Design review: an antibody Fv against a Rickettsia helix-turn-helix regulator

The starting design is an antibody Fv set against a helix-turn-helix transcriptional regulator from Rickettsia, whose sequence here may cover only one domain. Nothing has been assayed: all structures and effects on binding are computed predictions.

Target: MNESREHVEKLASKRLKQRRIALGLSQKDLGKVTEISTQQIQKYEEGLSKIPVSRLYVFAKILNTPLKYFIDSSEKTEKEIEIEYLFKEPKNKAKAVAEEDEKYKGRDDS

Starting design: VH: EVQLVESGGGLVQPGGSLRLSCAASGFTLSRYGAHWVRQAPGKGLEWVASIHLVINWKSYADSVKGRFTISADTSKNTAYLQMNSLRAEDTAVYYCARDLPSGSGRSRIFYFGYWGQGTLVTVSS VL: DIQMTQSPSSLSASVGDRVTITCRASQSIGNDLAWYQQKPGSAPSLLIYSASSLQSGVPSRFSGSRSGTDFTLTISSLQPEDFATYYCQQTVSSSSFTFGQGTKVEIK

Binder residues carry the prefix H: or L: and are numbered sequentially along each chain; unprefixed residues belong to the target.

In CDR-H2, H:Val54 rests on Leu23, and H:Ile55 lies against Val33, Ile62 and Leu63. H:Asn56 hydrogen-bonds to the backbone of Lys61 and Ile62, while H:Trp57 covers Val33 and bonds to its backbone. CDR-H3 follows the helix bearing Lys28, Asp29 and Lys32, with H:Ser102 and H:Ser107 bonding to Asp29 and H:Ile109 and H:Phe110 packing alongside. L:Asp32 forms a salt bridge with Lys28, L:Thr91 bonds to Lys32, and L:Ser94 to Lys32 and Glu35. Each round modifies the working design, the best so far, and is compared with it.

Round 1. H:L29I/H:R106M is predicted to be neutral. Position 29 in CDR-H1 has no steady target contact with either side chain, and methionine at 106 in CDR-H3 only grazes Ser26, as arginine did. The pose shifts and H:Trp57 loses its bond to Val33, without evident cost. The working design stays.

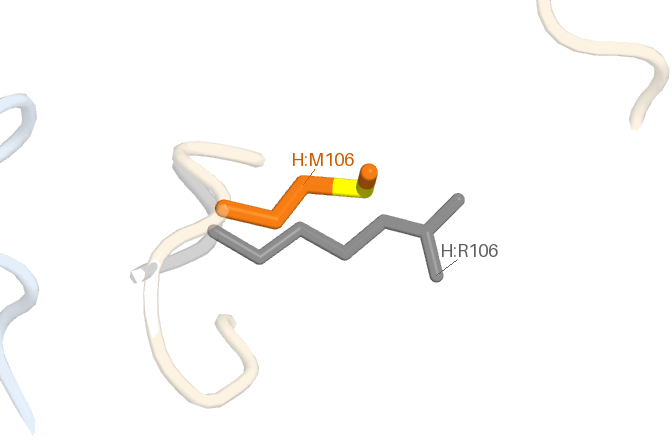
H:R106M, with the old binder laid onto the new pose; old side chains are gray, new ones orange and target residues blue, though none is near enough to draw here. These views use one predicted model apiece and draw its polar contacts as dashes; only those that persist from model to model count as bonds in the text.

Round 2. H:T28S ranks about level with the working design and is not kept. Neither small hydroxyl side chain engages the target from this CDR-H1 position. A shift in pose removes the bonds from H:Asn56 to Lys61 and H:Trp57 to Val33, which suggests that these are individually not decisive.

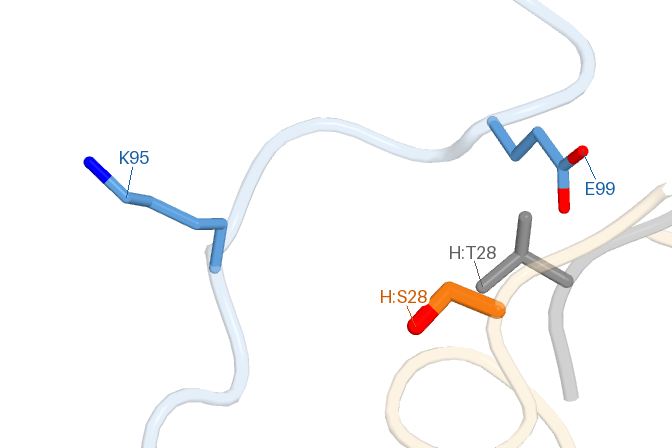
H:T28S, shown with target Lys95 and Glu99.

Round 3. H:I55V/L:D32M is predicted to be severely damaging and is discarded. The variant cannot be placed with confidence, so only the old contacts offer clues. Valine offers less hydrocarbon to Val33, Ile62 and Leu63, and methionine in CDR-L1 cannot form the salt bridge with Lys28. Either loss, or both, could be responsible.

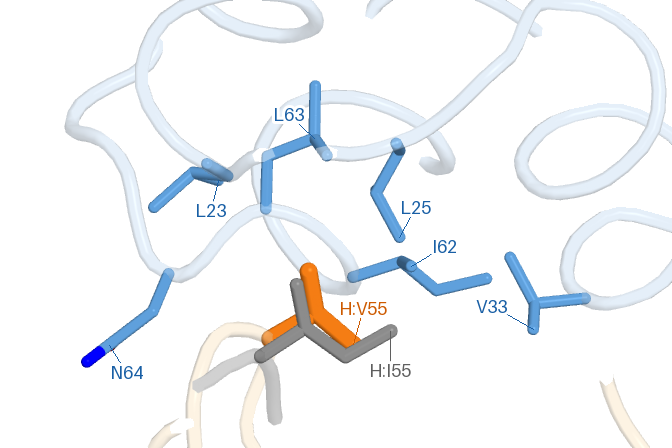
H:I55V laid onto the earlier pose, with target Leu23, Leu25, Val33, Ile62, Leu63 and Asn64.

Round 4. H:S102K/H:R106E is expected to enhance affinity and becomes the working design. H:Lys102 gives up the serine's bond to Asp29 and only brushes Gly24 and Asp101. H:Glu106 bonds through its backbone to Ser26 and lies against Lys28, where an acid may suit better than arginine. As the pose shifts, H:Ser107 and the backbone of H:Ile109 gain bonds to Lys32, while L:Ser94 loses its own. The gain may reflect this reseating of CDR-H3, and neither substitution can be credited alone.

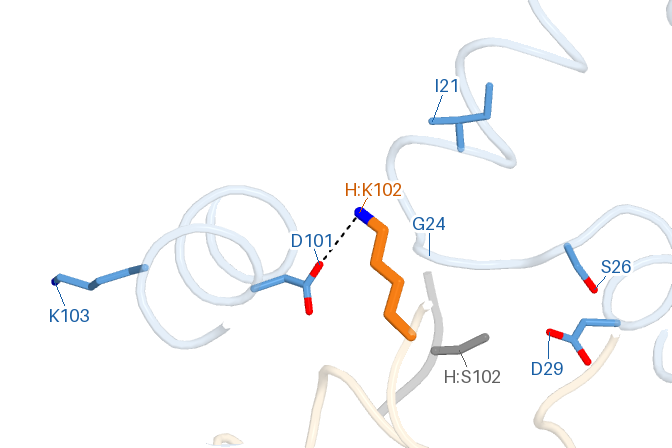
H:S102K, shown with target Ile21, Gly24, Ser26, Asp29, Asp101 and Lys103.

Round 5. H:I55T/H:Y111H ranks far lower and is dropped. No reliable pose emerges. H:Ile55 had been lying among Leu25, Val33, Ile62 and Leu63, a nonpolar patch poorly suited to threonine's hydroxyl, whereas H:Tyr111 in CDR-H3 had only skimmed Lys32. Together with round 3, this suggests that position 55 needs hydrophobic bulk, although both variants carry a second substitution.

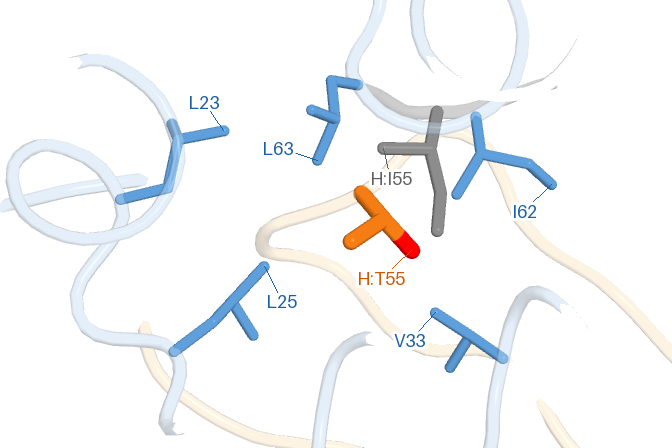
H:I55T, shown with target Leu23, Leu25, Val33, Ile62 and Leu63.

Round 6. H:V54I is predicted to be tolerated, without benefit. Isoleucine rests on Leu23 just as valine does, and its extra carbon finds no new partner. Valine remains in the working design.

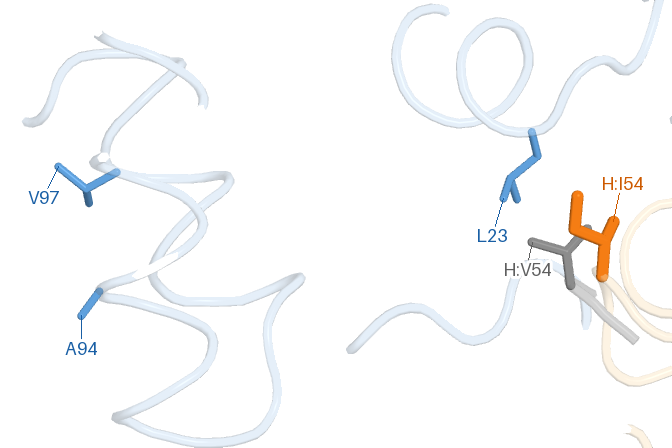
H:V54I, shown with target Leu23, Ala94 and Val97.

Round 7. H:S30K/H:S107D is expected to reduce affinity and is not kept. Position 30 in CDR-H1 stays clear of the target. H:Ser107 had bonded to both Asp29 and Lys32, as a hydroxyl can by donating and accepting. Aspartate makes a salt bridge with Lys32 but puts negative charge beside Asp29. H:Ile109 also loses its backbone bond to Lys32, while L:Ser94 regains a bond there. Repulsion from Asp29 plausibly outweighs the new ion pair.

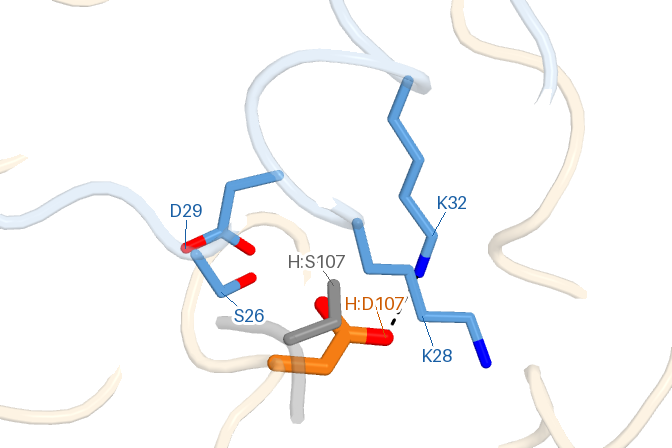
H:S107D, shown with target Ser26, Lys28, Asp29 and Lys32.

Round 8. H:Y32G/L:D32S is predicted to be deleterious and is set aside. Glycine removes the CDR-H1 ring that lay against target Asp108, and serine gives up both the packing and the salt bridge of L:Asp32 with Lys28. Neither new residue holds a steady contact, and the binder adopts a different pose. Losing the charge pair is a reasonable explanation, consistent with round 3, but the lost ring may matter too.

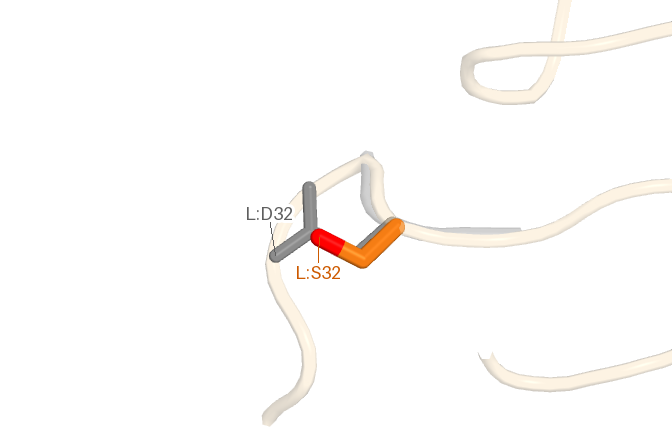
L:D32S, with the old binder laid onto the new pose and no target residue near enough to draw.

Round 9. H:E106G leaves the ranking essentially unchanged, and glutamate stays. Glycine loses the backbone bond to Ser26 and the packing against Lys28, retaining only glancing contact with Ser26 and Asp29. The glutamate's own contacts therefore seem dispensable, and are unlikely to explain round 4 by themselves.

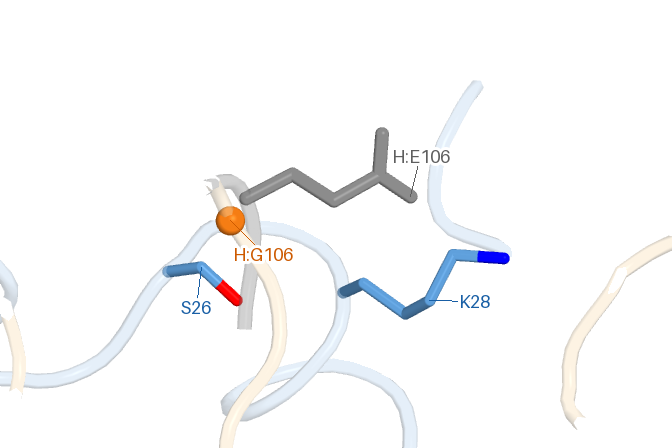
H:E106G, shown with target Ser26 and Lys28.

Round 10. H:I109L is predicted to be beneficial and is carried forward. Both residues bond through their backbone to Asp29 and Lys32 and lie against Asp29, but leucine trades packing on Lys32 for packing on Leu25. Branching one carbon farther from the backbone probably lets it reach this more hydrophobic partner. As a lone substitution, it can be credited with the gain.

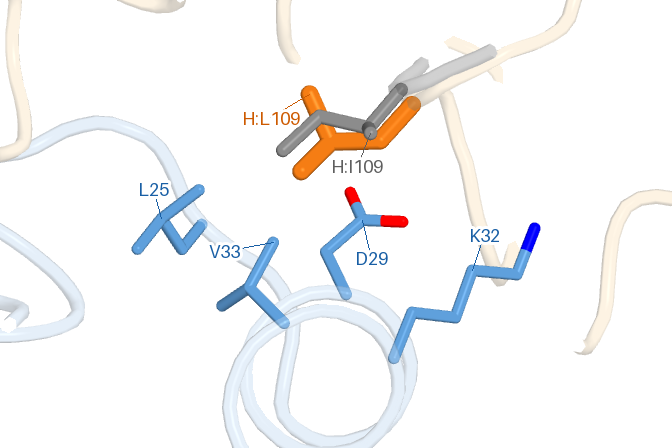
H:I109L, shown with target Leu25, Asp29, Lys32 and Val33.

Round 11. H:V54S/H:K102S is predicted to be neutral and is not adopted. H:Ser54 only brushes Leu23, Leu63 and Asn64 where valine sat against Leu23, and H:Ser102 loosens the lysine's contact with Gly24. The pose shifts, with H:Arg108 gaining a bond to the Leu23 backbone and H:Leu109 losing one to Lys32. Both positions appear permissive, though gains and losses may be cancelling.

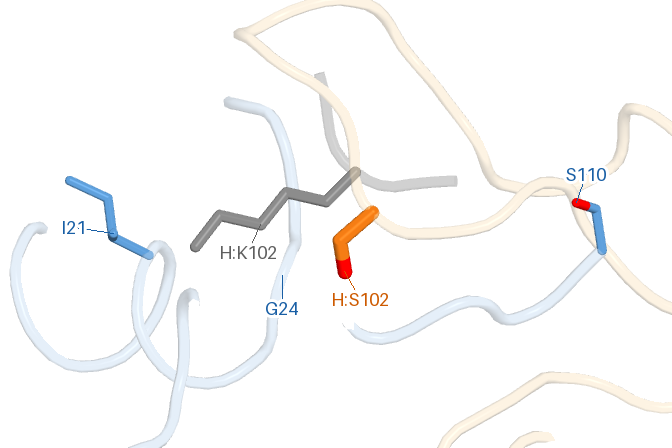
H:K102S, shown with target Ile21, Gly24 and Ser110.

Round 12. H:R108N/L:Q55Y ranks higher and becomes the working design. Asparagine in CDR-H3 keeps the backbone bond to Asp29 but drops the arginine's bond to the Gly24 backbone. Position 55 in CDR-L2 has no steady target contact before or after. The pose shifts, but the contacts do not explain the improvement or show which substitution supplies it.

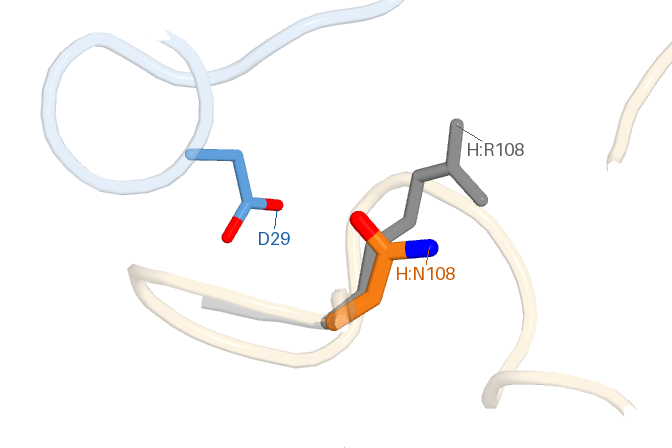
H:R108N, with the old binder laid onto the new pose and target Asp29 shown.

Round 13. H:S107A/L:S56R is expected to reduce affinity and is discarded. Alanine still lies against Lys28 but has no hydroxyl for Asp29 and Lys32. The new CDR-L2 arginine only grazes target Asp108, and the pose shifts. Read alongside round 7, this points to a need for an uncharged hydrogen-bonding group at H:107, though neither round isolates that position.

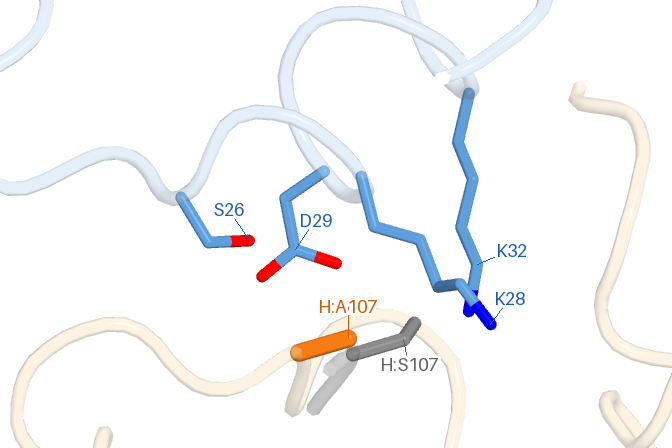
H:S107A, shown with target Ser26, Lys28, Asp29 and Lys32.

Round 14. H:N56G/H:S104A is predicted to be damaging and is not kept. Position 104 in CDR-H3 has no steady contact in either form. Glycine at 56 loses the asparagine's bonds to Lys61 and Ile62 and its packing on Ile62. In the shifted pose, H:Ile55 moves from Val33 to Leu23, H:His52 meets Leu25 and H:Phe110 meets Val33. These new contacts apparently fail to make up for releasing Ile62, and glycine may also loosen the loop.

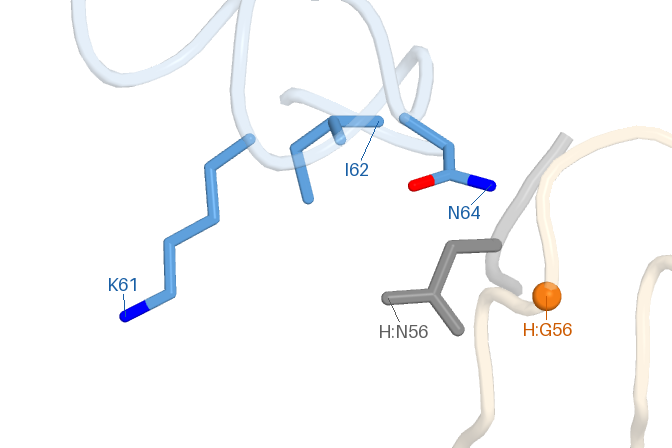
H:N56G, shown with target Lys61, Ile62 and Asn64.

Round 15. H:Y32F/L:Y55W is predicted to be tolerated but no better, so the working design stands. H:Tyr32 by now has no steady target contact, and phenylalanine only skims target Asp108. L:55 stays out of contact with either ring. H:Phe110 gains packing on Val33 without lifting the rank, and both aromatic swaps look peripheral.

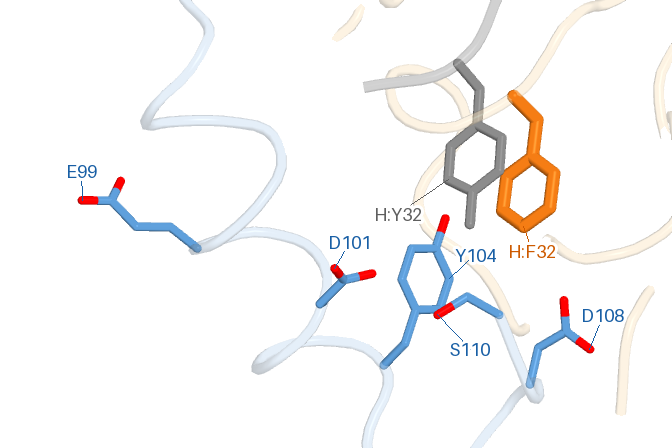
H:Y32F, shown with target Glu99, Asp101, Tyr104, Asp108 and Ser110.

Round 16. H:W57F/H:N108R ranks lower and is dropped. Phenylalanine still covers Val33 but lacks the indole NH that can bond to its backbone. Arginine at 108 keeps the same backbone bond to Asp29, and H:Phe110 reaches Val33 as the pose shifts. Since rounds 1 and 2 lost the tryptophan's bond harmlessly, the smaller ring or the partial reversal of round 12 may matter more.

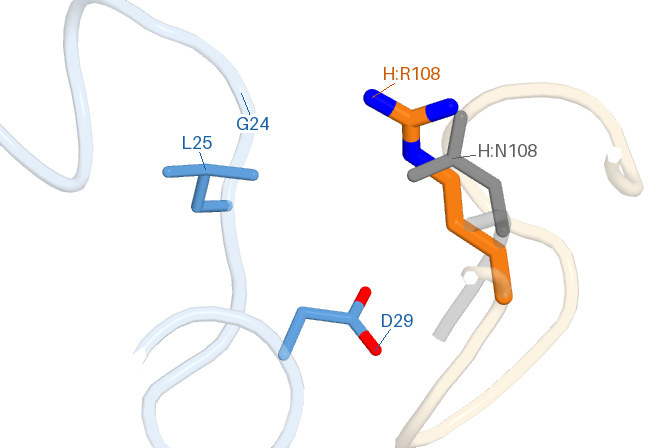
H:N108R, shown with target Gly24, Leu25 and Asp29.

The best design is that of round 12, which carries H:S102K/H:R106E/H:R108N/H:I109L/L:Q55Y. It ranks far higher than the start, and its predicted interface is moderately confident.

Final design: VH: EVQLVESGGGLVQPGGSLRLSCAASGFTLSRYGAHWVRQAPGKGLEWVASIHLVINWKSYADSVKGRFTISADTSKNTAYLQMNSLRAEDTAVYYCARDLPKGSGESNLFYFGYWGQGTLVTVSS VL: DIQMTQSPSSLSASVGDRVTITCRASQSIGNDLAWYQQKPGSAPSLLIYSASSLYSGVPSRFSGSRSGTDFTLTISSLQPEDFATYYCQQTVSSSSFTFGQGTKVEIK

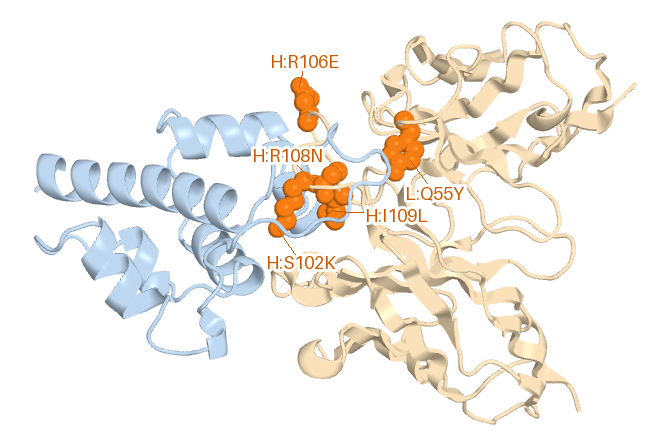
The final complex, with the target pale blue, the binder pale orange and side chains that differ from the start as orange spheres.

The predictions favor a binder that holds both the nonpolar patch of Val33, Ile62 and Leu63 and the charged helix face of Lys28, Asp29 and Lys32. On the patch, they favor a full-sized hydrophobic side chain at H:55, asparagine at H:56 to engage Ile62 and the neighboring backbone and, less certainly, tryptophan at H:57 over Val33.

On the helix, they favor an acid at L:32 opposite Lys28, a small hydroxyl at H:107 serving both Asp29 and Lys32, and backbone bonds from H:108 and H:109. Leucine at H:109 is the only gain traced to a single substitution, although its Leu25 contact does not persist in the final model. Asparagine at H:108 and tyrosine at L:55 are favored as a pair, while H:54, H:102 and H:106 appear to allow variety.

The changes to avoid are a smaller or polar residue at H:55, glycine at H:56, an acid or alanine at H:107, and loss of the charge at L:32. Each of these cautions is inferred from paired substitutions.